Mutating a helical minibinder against S-adenosylmethionine decarboxylase

A phenylalanine stands out from a β-strand of the target, where both helices of a 90-residue minibinder meet it. Around it lies a sheet surface of tyrosines, small polar side chains and charged groups, bordered by acidic loops. The target is S-adenosylmethionine decarboxylase from Nanoarchaeota, an enzyme of polyamine synthesis. Every structure and every change in binding described here is computed, not measured.

Target sequence: MNKEYKKIYVKDVKRLLTMVKISRNENFIDIIKEFSNDLAKILNSRLLYHKIYLFPADFEGNKDITFIGILTTSHIVISSYTEEDGIYIDIDAAWCSGENLNKEKFEELIKKYFKNYEIKSFKIYNYLGEESLLS

Starting binder: GDEDEKKIISLRQFLKAIITRLILLMKRLKRLIRAYKEKKNKDDDDDDDDEDADEEFIEQAFVILIQMIVLLPEAIIIIILIIKLIKRRN

Computed backbone of the complex, before any changes:
């Protein structure tokens, strides 16, 4: 079977901005790499490099993170913010594979890792904005 | 037309998401600086720990600043696109 390289057009670049609240008892730090690998696969991409940074949180016993991932097609940046009512997971993912991601498919991923969650916002944008937003 | 209004609404929501992230990063930076200052005040007598804390702080601050530097141009581009659409509508 012949290997063919798909030409990437700027209008095919998409970005997910979503905020997911999970329980403060969830084990997010330990699963972030596996979660990010699965997200990359859904975007028809592969995680090439990652680094995790820890930050102080206002609540005892908690650390917040920024996960920076380099994909074959772009990047994933995931930040956690611990609040009194839960951990807010900010997911900023981009891809140029042309793969379509909808809320249902994303929620299937979330359910694999978290029992109690709430998707606070879920938006997908084209970087150029015009064709995706115009449709 | 109605298409231009839908584009403007969607771009404004995207801009709001970017601004929200910038605000969260500013809050994280302030919290980081506060924690660093408190650590330095309590440990004035131990210089060896100061070097490790300084390196960690610099790396943490740097990643926050990089995230802000990436998000700011995106906000500016979205504002320009919104202005272009408003001018085209008029």
């Amino acid at each position: 079977m012949n290997k063919e390289y798909k030409k990437i057009y700027v209008k095919d670049v998409k970005r997910l901005l979503t905020m997911v609240k999970i329980s403060r008892n969830e084990n997010f730090i330990d699963i972030i790499k596996e979660f990010s690998n699965d997200l990359a696969k859904i975007l028809n991409s592969r995680l090439l490099y990652h680094k995790i940074y820890l930050f102080p949180a206002d609540f005892e016993g908690n650390k917040d993170i920024t996960f920076i991932g380099i994909l074959t097609t772009s990047h994933i940046v995931i930040s956690s913010y611990t609040e009194e009512d839960g951990i807010y997971i900010d997911i900023d993912a981009a891809w140029c594979s042309g793969e379509n991601l909808n809320k249902e498919k994303f929620e299937e991923l979330i359910k694999k890792y978290f029992k109690n969650y709430e998707i606070k916002s879920f938006k997908i944008y084209n970087y150029l904005g015009e064709e995706s937003l115009l449709s | 037309g109605d298409e231009d209004e839908k584009k403007i609404i969607s771009l404004r929501q995207f801009l709001k998401a970017i601004i929200t992230r910038l605000i969260l990063l500013m809050k994280r930076l302030k919290r980081l600086i506060r924690a660093y200052k408190e650590k330095k005040n309590k440990d004035d007598d131990d210089d060896d720990d100061d070097e490790d804390a300084d390196e960690e702080f610099i790396e943490q601050a740097f990643v926050i600043l990089i995230q802000m530097i990436v998000l700011l141009p995106e906000a500016i581009i979205i504002i320009i696109l919104i202005i272009k659409l408003i001018k085209r509508r008029n």

Each step mutates the incumbent, meaning the best design so far, and is judged against it.

Step 1 combines Q13E and V63F, and the modelled interaction gets weaker. On binder helix 1, Glu13 replaces a hydrogen bond to target Lys123 with a salt bridge. On helix 2, Phe63 keeps the valine's contact with target Tyr53 and also reaches Thr66 and Ile68. These look like gains, but binder Arg28 loses its hydrogen bond to the backbone of target Ile65. The larger ring may disturb that neighbouring site, although the effects of the two mutations cannot be separated.

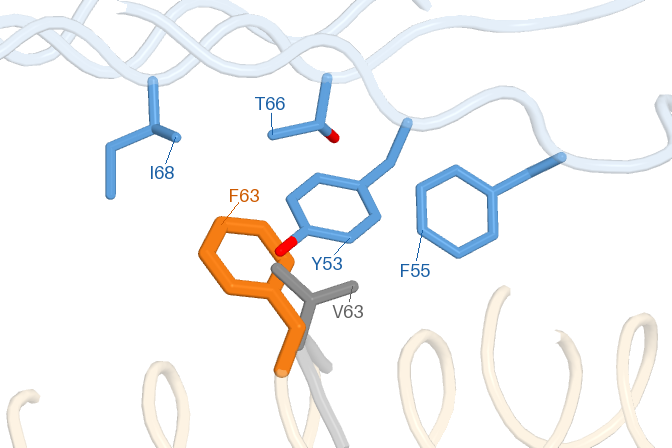
V63F beside target Tyr53, Phe55, Thr66 and Ile68, with the old side chain in gray, the new one in orange and target residues in blue. Each close-up shows one of several predicted models, with close polar atoms joined by dashes; the text follows the consensus of the predictions, so the two can differ.

Step 2, E59M, leaves predicted binding about the same. Glutamate and methionine at this helix 2 position both rest against target Tyr53, which suggests that the contact has no need of a charge. The starting design remains the incumbent.

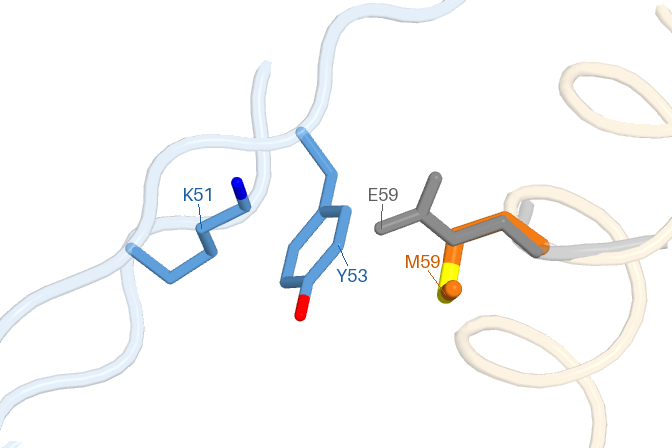
E59M with target Lys51 and Tyr53.

Step 3 makes S10D, K27L and R28E on helix 1, and is predicted to destabilize the complex severely. In the incumbent, Ser10 has no lasting contact, Lys27 pairs with target Glu83, and Arg28 lies against target Phe55 and Tyr81 while hydrogen bonding to Thr66 and the backbone of Ile65 and Ser80. The mutant cannot be placed reliably on the target. R28E is a plausible cause, since glutamate cannot donate hydrogen bonds to backbone carbonyls, but all three mutations make the binder more negative near acidic parts of the target.

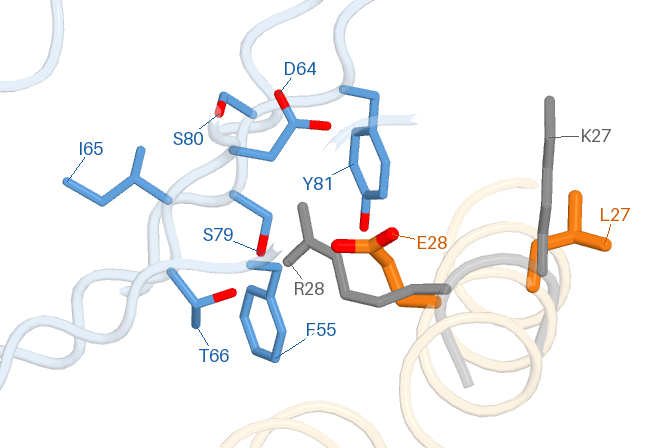
R28E and K27L with target residues including Phe55, Ile65, Thr66, Ser80 and Tyr81.

With R21W in step 4, the modelled interaction gets far weaker. Binder Arg21, on helix 1, forms a salt bridge with target Asp90 and a hydrogen bond to the backbone of Thr18. With tryptophan, no dependable binding arrangement emerges. A broad, rigid ring probably fits poorly where a flexible polar chain reaches down to the sheet.

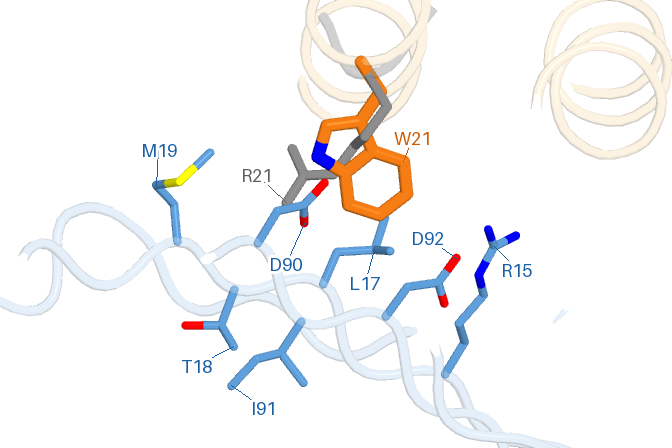
R21W with target residues including Leu17, Thr18, Asp90 and Asp92.

Step 5 tries L81V, with no appreciable change in predicted binding. Neither leucine nor the shorter valine makes steady contact with the target from this spot late in binder helix 2, so there is little to gain or lose.

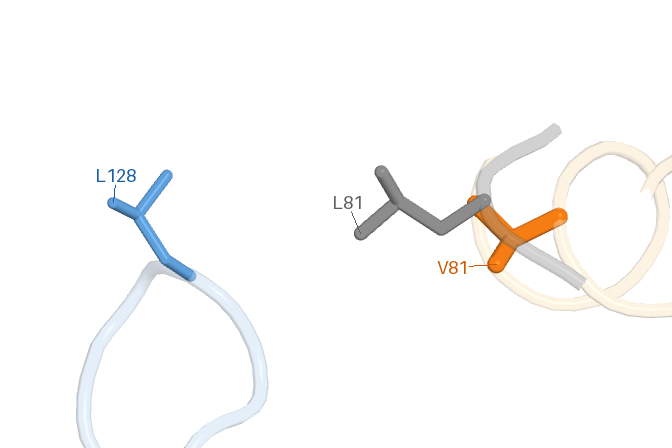
L81V with target Leu128.

R21Y, in step 6, is predicted to diminish binding sharply. The binder again gives up the arginine that pairs with target Asp90, and again its position on the target becomes uncertain. Tyrosine fares like tryptophan despite its hydroxyl, supporting the inference that this site accommodates aromatic bulk badly.

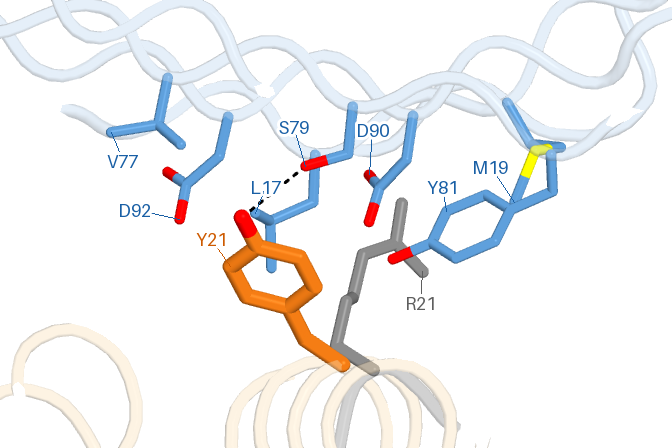
R21Y with target residues including Leu17, Met19, Asp90 and Asp92.

Step 7 introduces L81R, which is predicted to boost binding. Where leucine had no steady partner, binder Arg81 lies against target Leu128, hydrogen bonds to its backbone and forms a salt bridge with Glu130. Binder Ser10 and Phe14 also gain contacts with this loop, at target Glu131 and Gly129. Since valine changed nothing here, length and positive charge are the likely advantages: a position outside the interface can join it if its side chain reaches a complementary group. The L81R design becomes the incumbent.

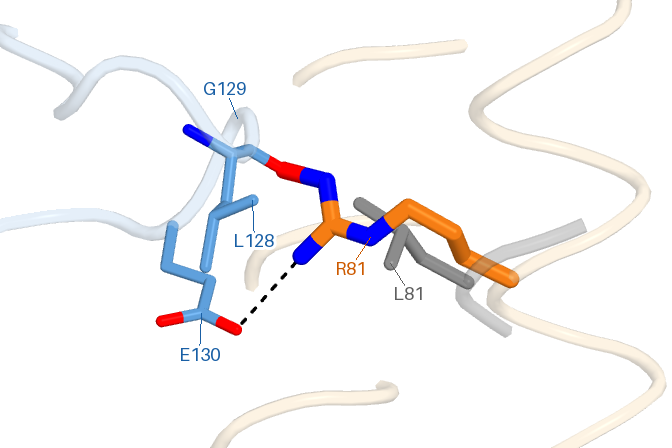
L81R with target Leu128, Gly129 and Glu130.

Step 8 brings Q13S, F14L and R28K to helix 1, and the modelled interaction gets stronger. Binder Gln13 only grazes the target in the incumbent, whereas Ser13 hydrogen bonds to target Tyr125. Binder Leu14 keeps the phenylalanine's contacts with target Tyr125 and Gly129 but lets go of Leu17. Binder Lys28 reproduces the arginine's contacts, with a hydrocarbon stem suited to target Phe55 and Tyr81 and an amine that can donate to the same hydrogen bond partners. No single mutation can be credited, and all three are carried forward.

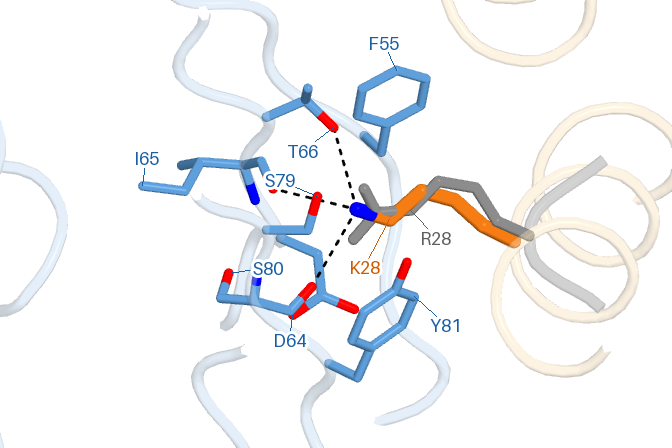
R28K with target residues including Phe55, Ile65, Thr66, Ser80 and Tyr81.

Together, S13I and K27H in step 9 are predicted to destabilize the complex. Binder Ile13 touches target Lys123 but has no hydroxyl to keep the hydrogen bond to Tyr125. Binder His27, shorter than lysine and mostly uncharged, loses the salt bridge to target Glu83. Either loss could be responsible, and a new salt bridge from binder Arg34 to target Asp58 apparently does not compensate.

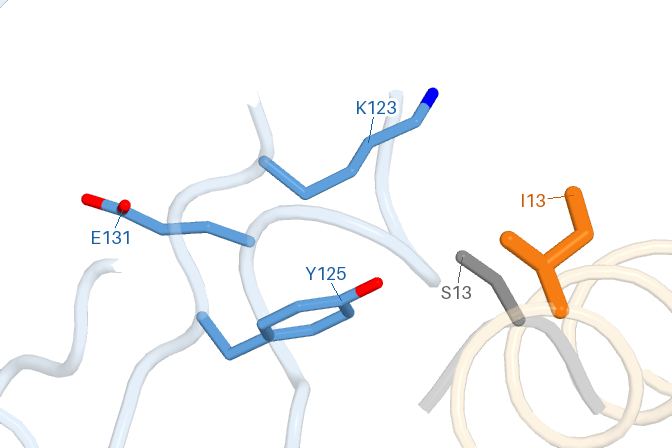
S13I with target Lys123, Tyr125 and Glu131.

Step 10 makes L14Q, R31K and E74Q, a set predicted to diminish binding. Binder Gln14 stays against target Tyr125 but loses Gly129, and binder Ser10 and Leu11 also lose contacts with that loop. Binder Arg31 pairs with target Asp58, Asp64 and Glu83, while lysine keeps only Asp58, perhaps because its compact amine spans less than a guanidinium group. On helix 2, Gln74 turns a salt bridge with target Arg15 into a hydrogen bond. Several small losses may be adding up.

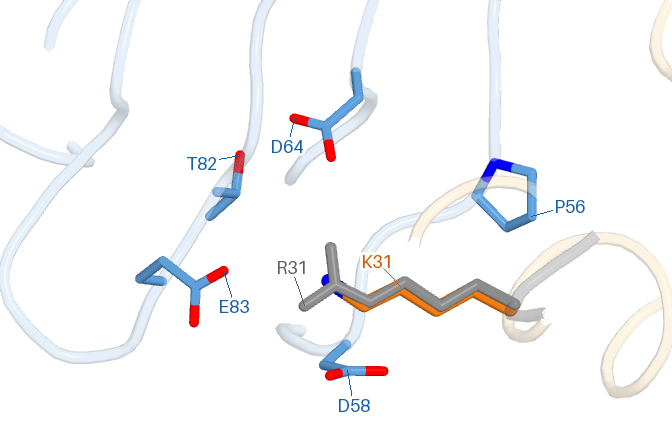
R31K with target residues including Asp58, Asp64 and Glu83.

In step 11, K7R and L14H leave the modelled interaction about as strong as before. Near the start of helix 1, Arg7 adds a salt bridge to target Glu130, which lysine only touched. Binder His14 keeps the leucine's contacts and adds a hydrogen bond to the backbone of target Gly129. Polar groups must shed water to pair up, which may explain why the extra bonds bring no net gain. Neither mutation is kept.

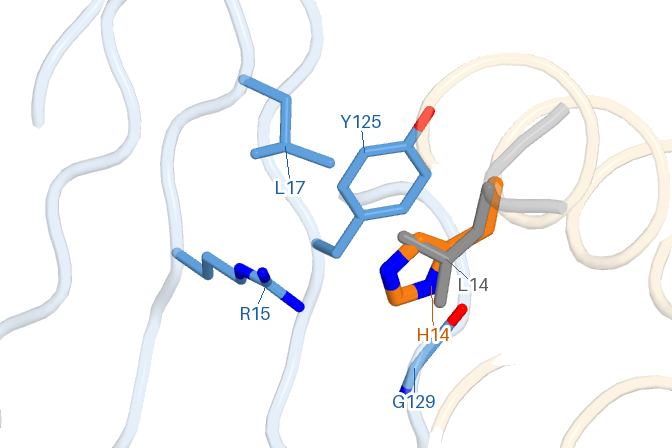
L14H with target Arg15, Leu17, Tyr125 and Gly129.

Step 12 tests E74Q alone, and predicted binding holds level. A hydrogen bond to target Arg15 seems to serve about as well as the salt bridge it replaces. This points to L14Q, R31K or the combination of mutations as the source of the loss in step 10. The incumbent keeps Glu74.

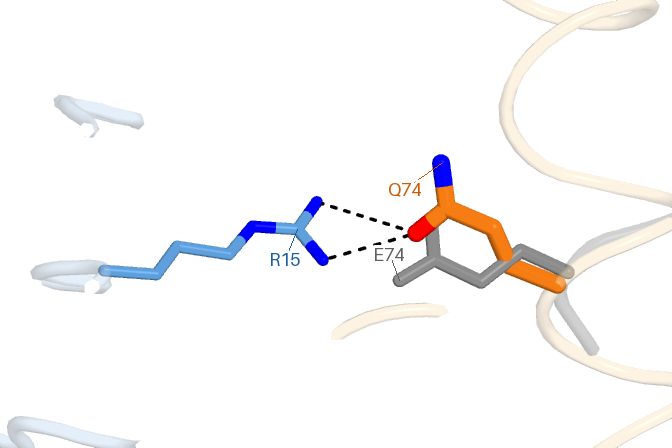
E74Q with target Arg15.

Step 13 combines K7A, L14M and R21Q, with little effect on the predicted stability of the complex. Binder Ala7 loses touch with target Glu130, while Met14 contacts target Arg15 and Tyr125 and bonds to the latter through its own backbone. Binder Gln21 gives up the salt bridge with target Asp90 but stays against it and hydrogen bonds to Asp92. The companion mutations could mask a cost, but a slim, neutral polar chain appears acceptable where aromatic rings were not. The incumbent stands.

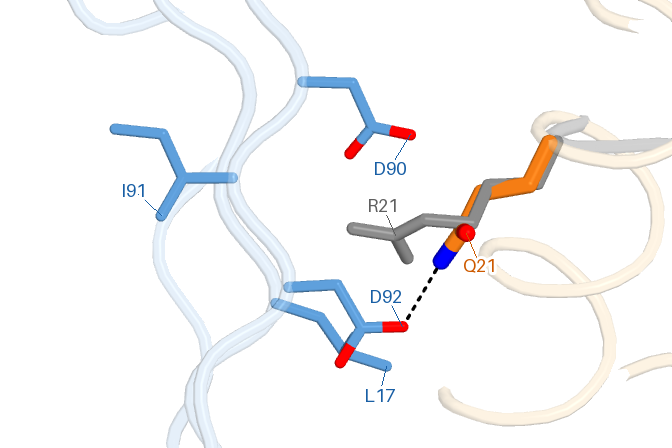
R21Q with target Leu17, Asp90, Ile91 and Asp92.

A17N and K27M, in step 14, are predicted neither to boost nor to diminish binding. On helix 1, Ala17 only brushes target Leu17, whereas asparagine settles against it and hydrogen bonds to target Tyr125. Binder Met27 exchanges the salt bridge to target Glu83 for contact with Tyr81. Gains and losses may cancel, or all may be small, and neither mutation is retained.

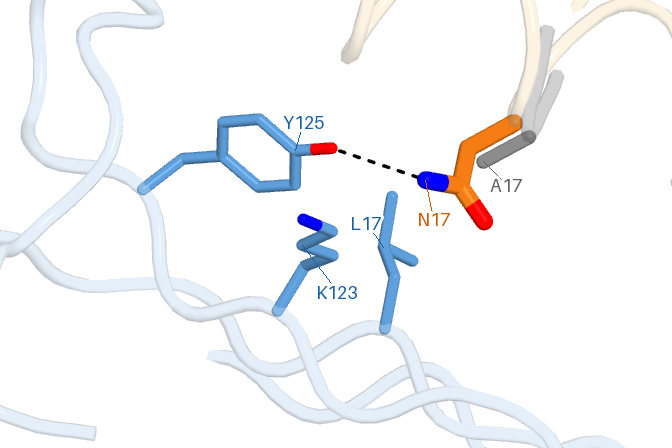
A17N with target Leu17, Lys123 and Tyr125.

Step 15 places I58K and L71Y on helix 2, and is predicted to stabilize the complex. Binder position 58 has no steady target contact before or after. Binder Leu71 scarcely reaches target Arg15, but the longer tyrosine hydrogen bonds to target Asp92, and binder Gln67 gains a hydrogen bond to target Ser79. A hydroxyl meeting a carboxylate is the more visible explanation, although the added charge of Lys58 could help from a distance. Both mutations enter the incumbent.

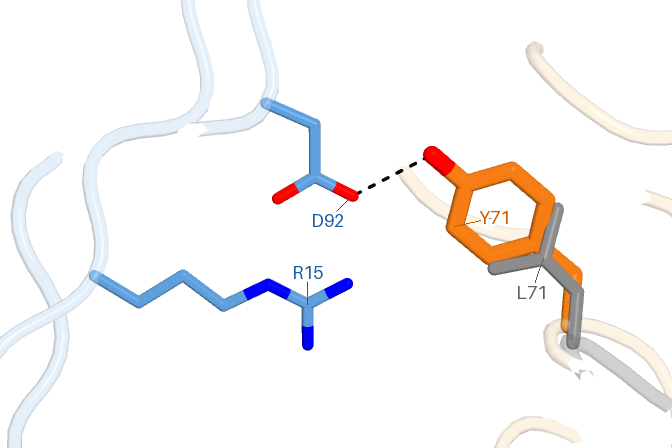
L71Y with target Arg15 and Asp92.

After L22I and R88E in step 16, the modelled interaction is essentially unchanged. These binder positions, on helix 1 and at the end of helix 2, do not engage the target with either the old or the new side chains.

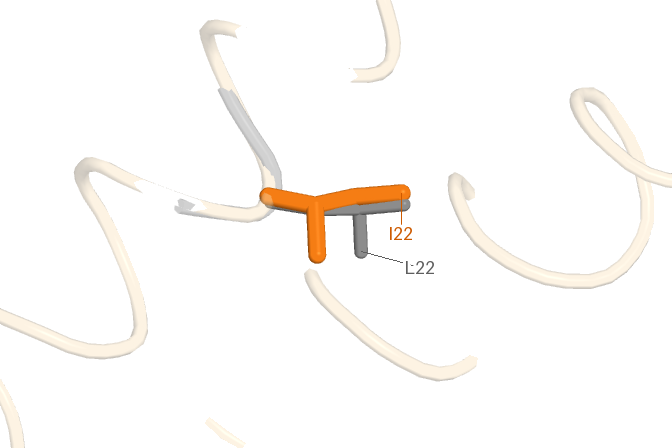
L22I, with no target residue close enough to be drawn.

Step 17, E56Q, makes no real difference to predicted binding. It removes a negative charge from binder helix 2, but neither the acid nor the amide has a steady partner on the target.

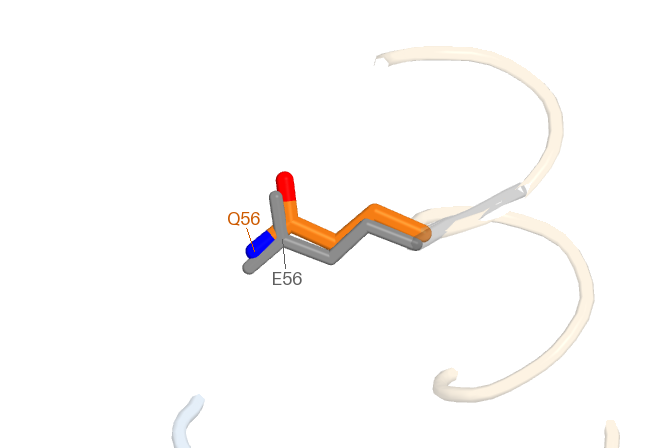
E56Q, with no target residue near enough to show.

Step 18 pairs I66A with E74Q, and the complex is predicted to be about as stable as before. Binder position 66, on helix 2, makes no lasting target contact as isoleucine or alanine. Binder Gln74 once more holds target Arg15 by a hydrogen bond in place of a salt bridge, in agreement with step 12.

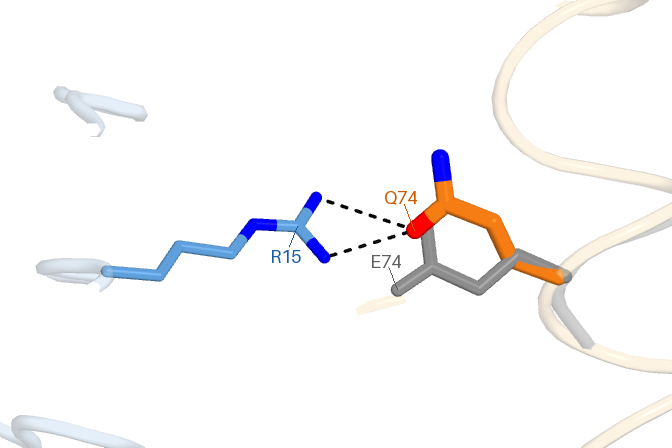
E74Q beside target Arg15.

With E59A in step 19, the modelled interaction stays much the same. Binder Glu59 rests against target Tyr53, which alanine hardly reaches. Taken with the methionine of step 2, this suggests that the contact contributes little. The incumbent is unchanged.

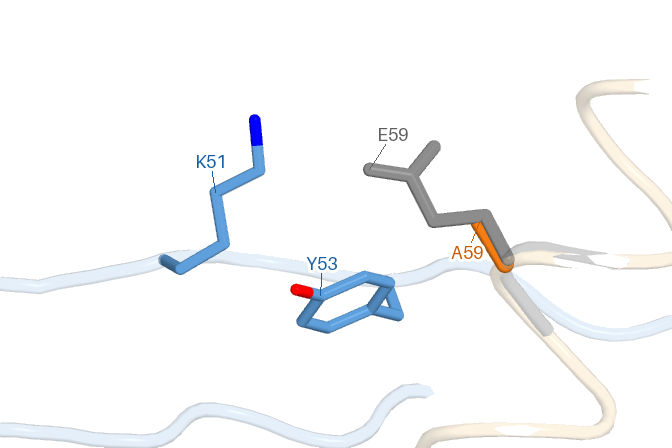
E59A with target Lys51 and Tyr53.

The best design overall is the one from step 15, carrying Q13S, F14L, R28K, I58K, L71Y and L81R. It is predicted to bind far more strongly than the starting design, and its interface is modelled with confidence.

Final binder: GDEDEKKIISLRSLLKAIITRLILLMKKLKRLIRAYKEKKNKDDDDDDDDEDADEEFKEQAFVILIQMIVYLPEAIIIIIRIIKLIKRRN

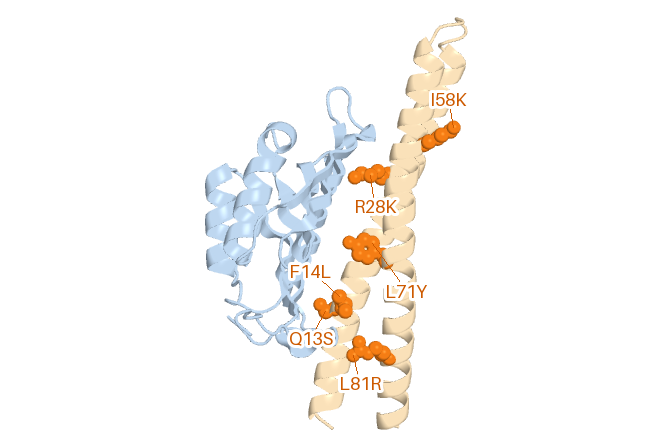
The whole final complex, with the target in pale blue, the binder in pale orange and the side chains that differ from the start as orange spheres.

Against this target, the predictions favor long, flexible hydrogen bond donors at the centre of binder helix 1. Position 28 suits lysine or arginine, lying against target Phe55 and Tyr81 and bonding to Thr66 and nearby backbone. Position 21 suits arginine facing target Asp90, with glutamine tolerated in one combination. On helix 2, binder Gln60, Val63 and Ile64 cover the target strand from Tyr53 to Phe55, although Gln60 and Ile64 were never varied.

Around that centre, the clearest predicted gain comes from arginine at binder position 81, reaching the acidic loop at target Glu130. Also favored, each as part of a group of mutations, are binder Tyr71 facing target Asp92, and binder Ser13 and Leu14 beside target Tyr125. Binder positions 59 and 74 are permissive, and the mutations tried at 22, 56, 66 and 88, away from the interface, matter little.

The predictions argue most directly against aromatic rings at binder position 21. With less certainty, because these mutations came with others, they disfavor an acid at 28, a bulky ring at 63, isoleucine at 13 together with histidine at 27, and glutamine at 14 together with lysine at 31. Added contacts alone often bring no predicted gain, so the designs to prefer are those that reach the target's acidic groups while leaving the central hydrogen bonds intact.